# Nanobody design against an AsnC/Lrp ligand-binding domain

The target was an archaeal AsnC/Lrp transcription regulator ligand-binding domain-containing protein.

Target sequence: MEEMGTIRGYTIREGGVGLTALIRIKVSPGAEIGTFAGEVTGWEGVEILYEVSGEADLIALVHVDDTMALRALLDRMWMAAPTEIASTTTELVLEQY

Starting nanobody (numbered sequentially): QVQLVESGGGLVQAGGSLRLSCAASGSISSIYMMGWYRQAPGKQRELVAVILSSGGTKYADSVEGRSTISSDNAKNTVYLQLSSLKPEDTAVYYCNAKSRIGWEFSPEDDYWGQGTQVTVSS

In silico complex, binder last:
Amino acid sequence: MEEMGTIRGYTIREGGVGLTALIRIKVSPGAEIGTFAGEVTGWEGVEILYEVSGEADLIALVHVDDTMALRALLDRMWMAAPTEIASTTTELVLEQY
Amino acid sequence: QVQLVESGGGLVQAGGSLRLSCAASGSISSIYMMGWYRQAPGKQRELVAVILSSGGTKYADSVEGRSTISSDNAKNTVYLQLSSLKPEDTAVYYCNAKSRIGWEFSPEDDYWGQGTQVTVSS
């Protein structure tokens, strides 16, 4: 991913604007997820993975090119931890202030 | 609304091979991942292998190098080829399908077959 910070302090992506999403992950009771978390944080498109309190257990902030890439990333998450993940909820980020 | 039917199980000698099949029917367009799990008597069900509709695969360590998962999308069928079978591979093998509608995944979109017995004799 190339940043355009050297040009007026922002990045312009060829071919259009990508997507930013929050992926909320609920983990199965008693599941060990340290290996999954370590793996996911190394994936292209994953900016950060938070462990949180509340309804979800983890939240991933991701940047992908389009909806097909988002689906592929979700599928990859489920394949990486098919017994440890109980559910995911994905929210597209419409605006950042 | 997904039905899964396994076949191909049976009795086989140690060192032998089997090919398990899982045919999916019903509302199959939303399936994004299929796979095989197994459960031996007195043990918990464990992952064997999974395949994404996009073609990616993952294998449990216990069968890596001795198994191949593949799909025939025209027939909506997933196969598990097992080779170099050991008595420890004796289990009921279950087909699993995960589907999604939209961007949410839940346990209600998780479908299982009835299971097929594999018995490996020494």

Nothing was measured: every structure and every effect on binding was computed.

## 1. Y32K+K58I+F105Y

Y32K+K58I+F105Y was expected to weaken the complex greatly. Originally, binder Y32 and F105 lay against target W78, while K58 touched target M79 and hydrogen-bonded to the A80 backbone. The variant could not be placed reliably, so its contacts offered no explanation. The starting design remained the incumbent.

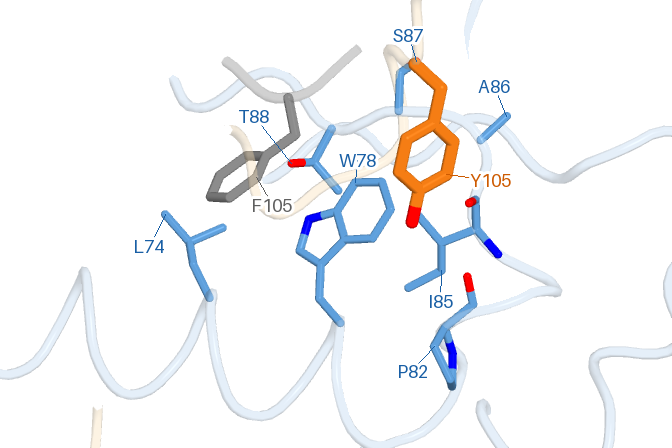
F105Y laid onto the earlier pose near target W78 and T88, with the old side chain gray, the new one orange and target residues blue. Each close-up shows one of several predicted models, with close polar atoms joined by dashes; the text counts only contacts that most of the models share.

## 2. Y32F+K58W

Carrying Y32F+K58W, the binder improved in predicted binding and became the incumbent. In CDR1, F32 kept the contact with target W78 without a hydroxyl. In CDR2, W58 traded lysine's hydrogen bond for broader contact with target M79, P82 and T83, which may have rewarded a large ring. The pose also shifted, breaking binder R100's salt bridge to target D75.

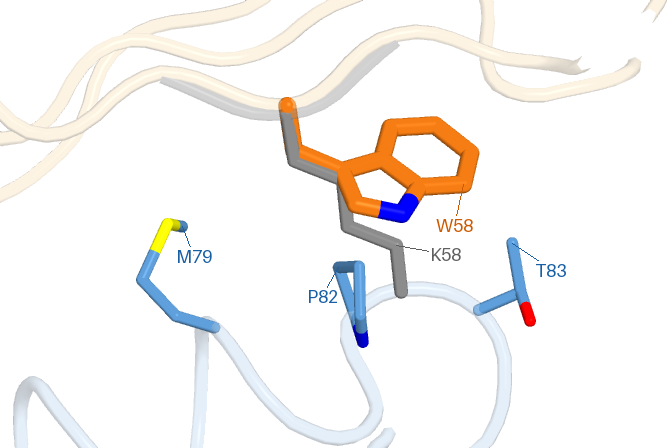
K58W beside target M79, P82 and T83, with the old binder laid onto the new pose.

## 3. F32W+W58R

The predicted outcome of F32W+W58R was a loss of binding. The larger W32 reached target D75 as well as W78, and R58 hydrogen-bonded to the target backbone at M79 and A80 but left T83. As the pose moved, binder S54 and E108 lost hydrogen bonds while R100 regained its salt bridge. These mixed changes gave no clear cause.

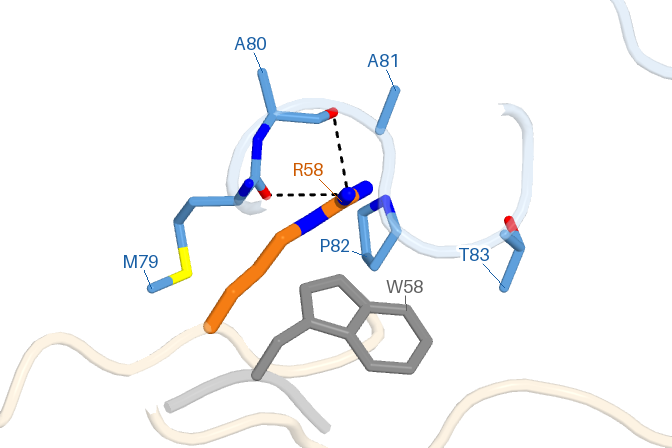
W58R beside target M79, A80 and P82.

## 4. F32Y+F105M

The bottom line on F32Y+F105M was poorer predicted binding. Y32 still met target W78. In CDR3, F105 had rested against target E91, whereas M105 only grazed T90 and L92, suggesting that a flexible chain was a poor substitute for the ring.

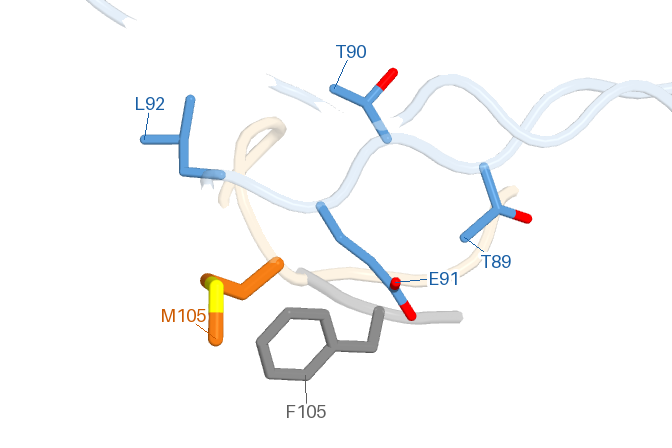
F105M near target T90, E91 and L92.

## 5. M33N+W103F+P107A

According to the prediction, M33N+W103F+P107A bound far worse than the incumbent. The polar N33 kept little of methionine's contact with target W78. Binder W103 had covered target T67, L70, R71 and L92, but F103 found no lasting contact, and A107 lost proline's faint touch on target T88 and T89. Shedding so much nonpolar contact probably drove the loss.

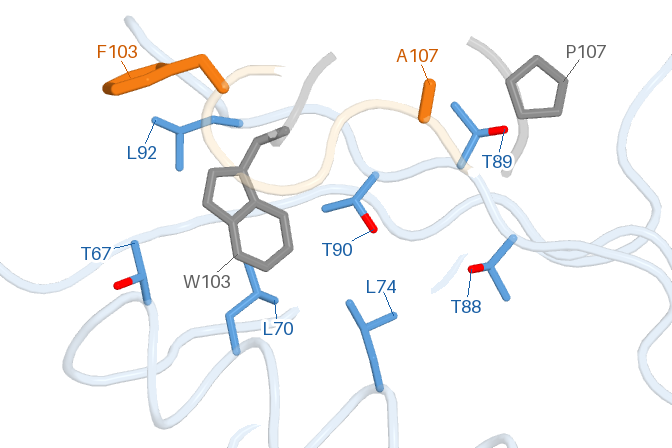
W103F and P107A near target T67, L70, T88 and T89.

## 6. S54Y+G56V+K98A

S54Y+G56V+K98A was expected to destabilize the complex severely. Binder S54 had hydrogen-bonded to target D75, G56 had brushed M79, and K98 had lain against W78. No dependable pose emerged. Crowding CDR2 or removing lysine's long chain could have been responsible.

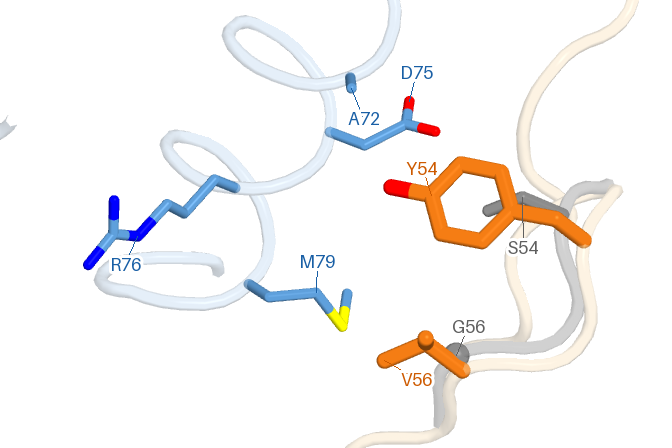
S54Y and G56V laid onto the earlier pose near target D75 and M79.

## 7. G56S+W103F+E104D

With G56S+W103F+E104D, predicted binding improved, and all three mutations entered the incumbent. F103 settled against target helix residues T67, L70, R71 and L74 and strand residue T90, with a backbone hydrogen bond to T90. The shorter D104 turned glutamate's glancing contact into packing against target T89 and a hydrogen bond to the T90 backbone. S56 still only brushed target M79.

Binder F105 also reached target W78 and A86, and R100 recovered its salt bridge. CDR3 thus seemed better seated between helix and strand. Since F103 had lacked steady contact in round 5, its fit evidently depended on the accompanying residues.

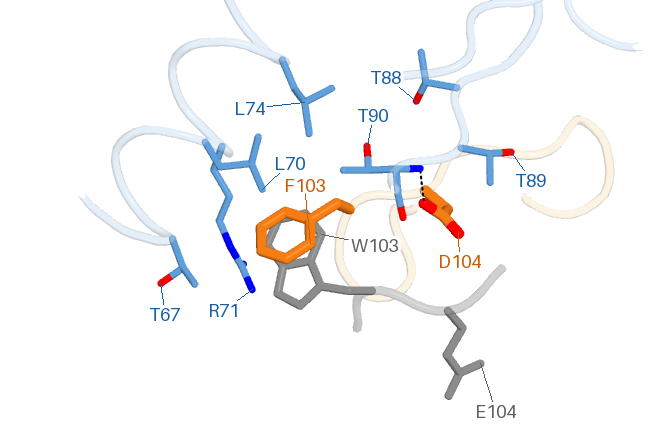
W103F and E104D beside target L70, L74, T89 and T90, with the old binder laid onto the new pose.

## 8. F32V+F103I

The outcome of F32V+F103I was a large predicted loss of binding. V32 no longer held target W78. I103 retained target L70, L74 and T90 but lost T67, R71 and the backbone hydrogen bond. Hydrophobicity alone seemed insufficient, as these branched side chains lacked the reach and flat face of the rings.

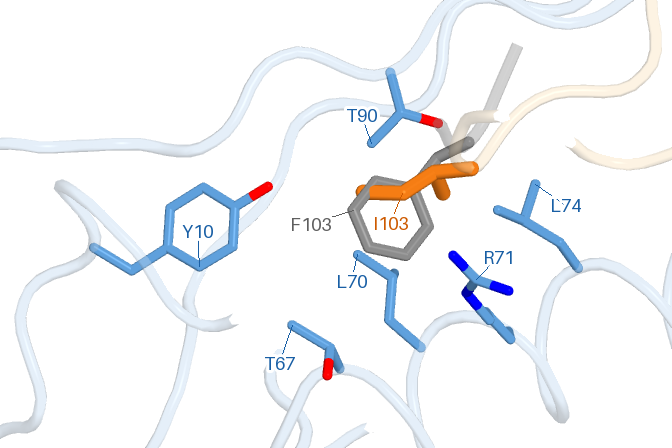
F103I among target T67, L70, R71, L74 and T90.

## 9. S30N+L52S+R100W

For S30N+L52S+R100W, the bottom line was weaker modelled binding. N30 gained a faint contact with target R71, while the small S52 kept M79 but lost leucine's contact with D75. W100 exchanged the D75 salt bridge for packing against target R71 and L74. The pose shifted and binder F103 left target T67 and L70, which may have outweighed the new contacts.

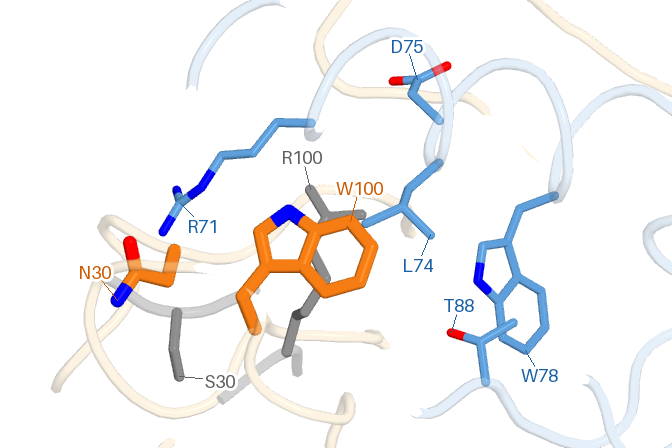
R100W and S30N near target R71, L74 and D75.

## 10. L52K+D104H+F105L

The model had L52K+D104H+F105L binding far worse than the incumbent. Binder L52 had lain against target D75 and M79, while D104 and F105 had hydrogen-bonded to the target strand backbone at T90 and T88. Both regions changed at once, and without a trustworthy pose the damage could not be traced.

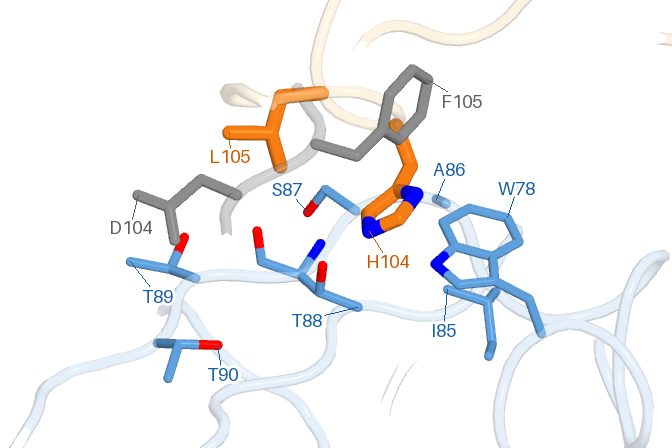
F105L and D104H laid onto the earlier pose near target W78 and A86 to T90.

## 11. V50E+R100Y+S106G

V50E+R100Y+S106G was expected to weaken the complex sharply. Binder V50 had contacted target M79, but E50 merely skimmed P82, and its charge probably suited that nonpolar patch poorly. Y100 met target R71 without replacing the D75 salt bridge, and G106 lost serine's light touch on target S87.

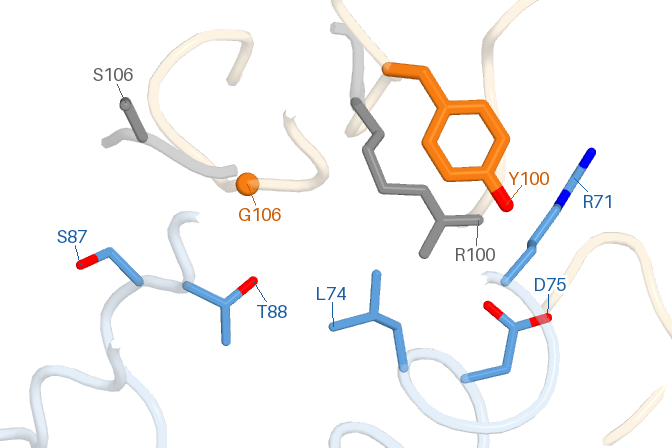
R100Y and S106G near target R71, D75 and S87.

## 12. F32L+S56T+D104R

Carrying F32L+S56T+D104R, the binder was heavily impaired in predicted binding, and its pose was uncertain. The mutations removed the ring beside target W78, added a branch near M79, and put a long cation where aspartate had hydrogen-bonded to the T90 backbone. Their separate effects remained unknown.

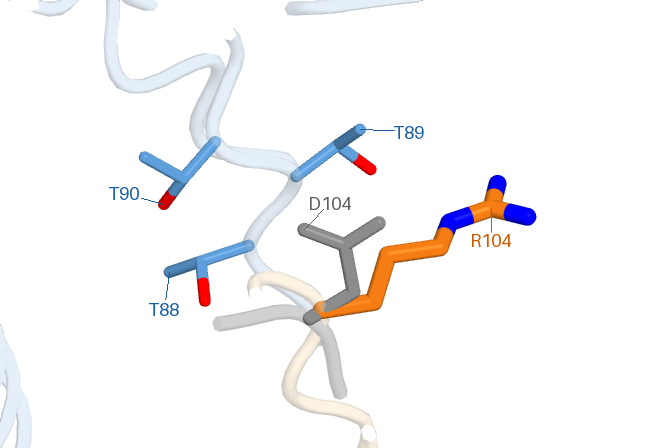
D104R near target T88, T89 and T90.

## 13. L52F+S106K

The outcome of L52F+S106K was a predicted drop in binding. F52 kept target M79 but swapped D75 for W78, and binder W58 lost its own contact with M79. K106, like serine, only grazed the target strand. The bulkier residue at 52 may have disturbed CDR2's fit around M79.

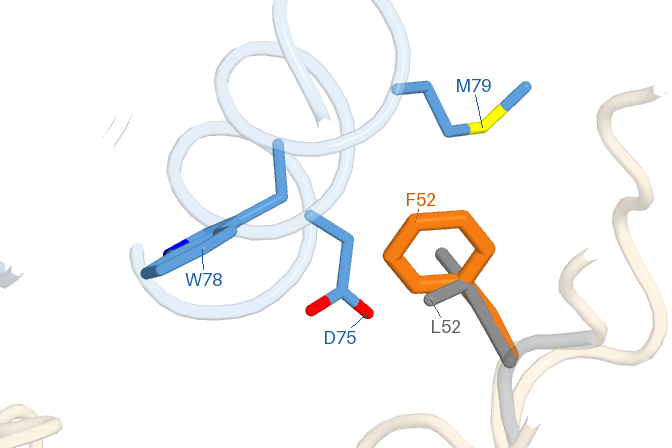
L52F beside target D75, W78 and M79.

## 14. M33I+F103W+D104Y

The bottom line on M33I+F103W+D104Y was much poorer predicted binding. I33 lost target W78. W103 kept only T67 of phenylalanine's target contacts, and both it and Y104 leaned on target L92 instead of bonding to T90. In the shifted pose, binder F105 also lost its backbone pairing with target T88. The larger rings may have pushed CDR3 out of register with the strand.

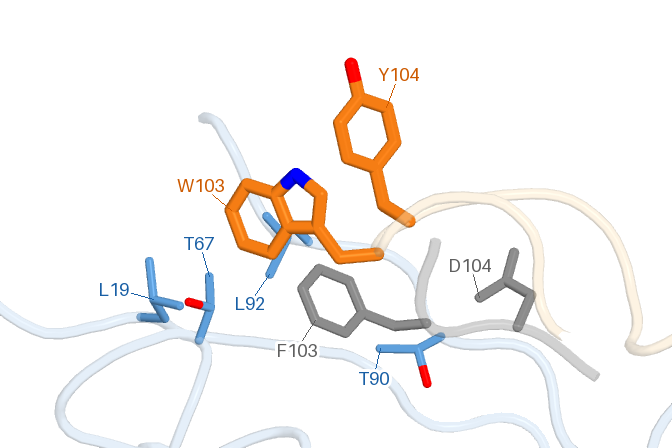
F103W and D104Y near target T67, T90 and L92, with the old binder laid onto the new pose.

## 15. I28T+W58K+R100W

According to the prediction, I28T+W58K+R100W bound better than the incumbent and replaced it. Position 28 made no steady contact before or after. W100 gave up arginine's salt bridge but lay against target R71, L74 and W78 and hydrogen-bonded to D75, a plausible match for an indole's broad face and NH group.

The restored K58 hydrogen-bonded to the target backbone at M79 and A80, where the helix end favors a positive charge, while binder M33 and V50 picked up target P82. Unlike in round 9, W100 arrived with L52 intact and F103 kept its contacts, so context apparently mattered again.

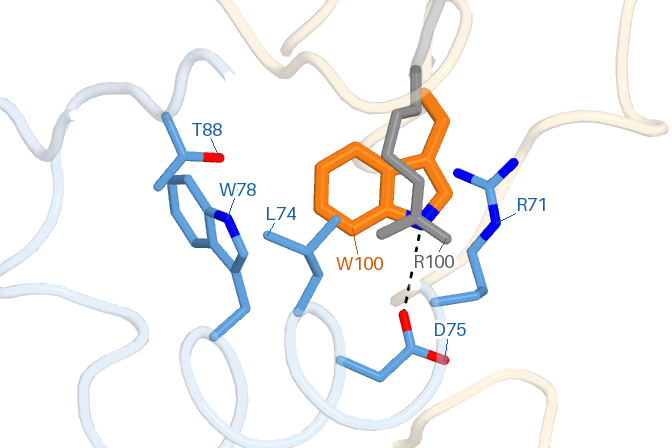
R100W beside target R71, L74, D75 and W78.

## 16. F32Y+F103G+D104E

F32Y+F103G+D104E was expected to weaken the complex substantially. Y32 added contact with target R71 and hydrogen bonds to D75. However, G103 and E104 lost their hold on the target, the pose moved, and binder W100 lost target D75 and W78. New polar bonds apparently could not compensate for an unanchored CDR3.

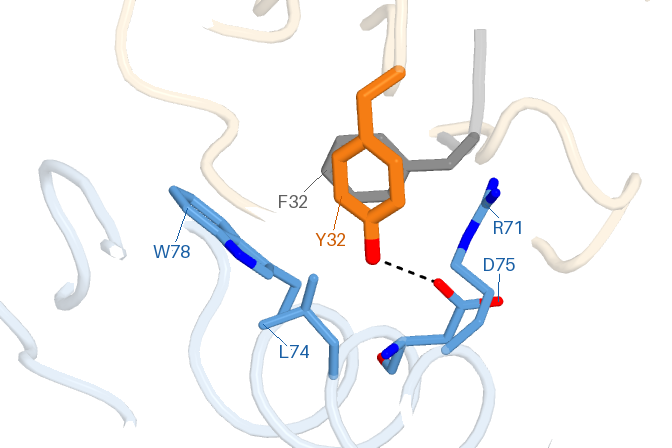
F32Y beside target R71, D75 and W78.

## What the target wants from a binder

The best design came from round 15 and differed from the start by I28T+Y32F+G56S+R100W+W103F+E104D. Its predicted binding was far better, and its interface was modelled with confidence.

Final sequence: QVQLVESGGGLVQAGGSLRLSCAASGSTSSIFMMGWYRQAPGKQRELVAVILSSGSTKYADSVEGRSTISSDNAKNTVYLQLSSLKPEDTAVYYCNAKSWIGFDFSPEDDYWGQGTQVTVSS

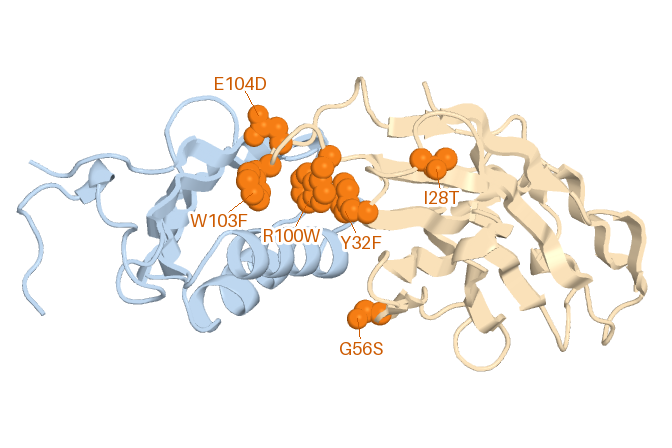
The whole final complex, with the target pale blue, the binder pale orange and side chains differing from the start as orange spheres.

Mutations always came in groups, so preferences at single positions were inferences. The predictions favored a CDR3 bridging the target's helix and strand: W100 covering the helix and bonding to target D75, F103 filling the space around target L70, L74 and T90, a short D104 bonding to the T90 backbone, and an aromatic F105 pairing through its backbone with target T88.

They also favored surrounding target W78 with binder F32, M33, K98, W100 and F105, and keeping the moderately sized, nonpolar V50 and L52 against target M79. Binder position 58 accepted either lysine for backbone hydrogen bonds or tryptophan for packing.

On these predictions, the changes to avoid were non-aromatic residues at binder positions 32, 103 and 105, longer or bulkier side chains at 104, and polar or charged residues at 33, 50 and 52. A salt bridge to target D75 appeared dispensable when tryptophan supplied both packing and a hydrogen bond there.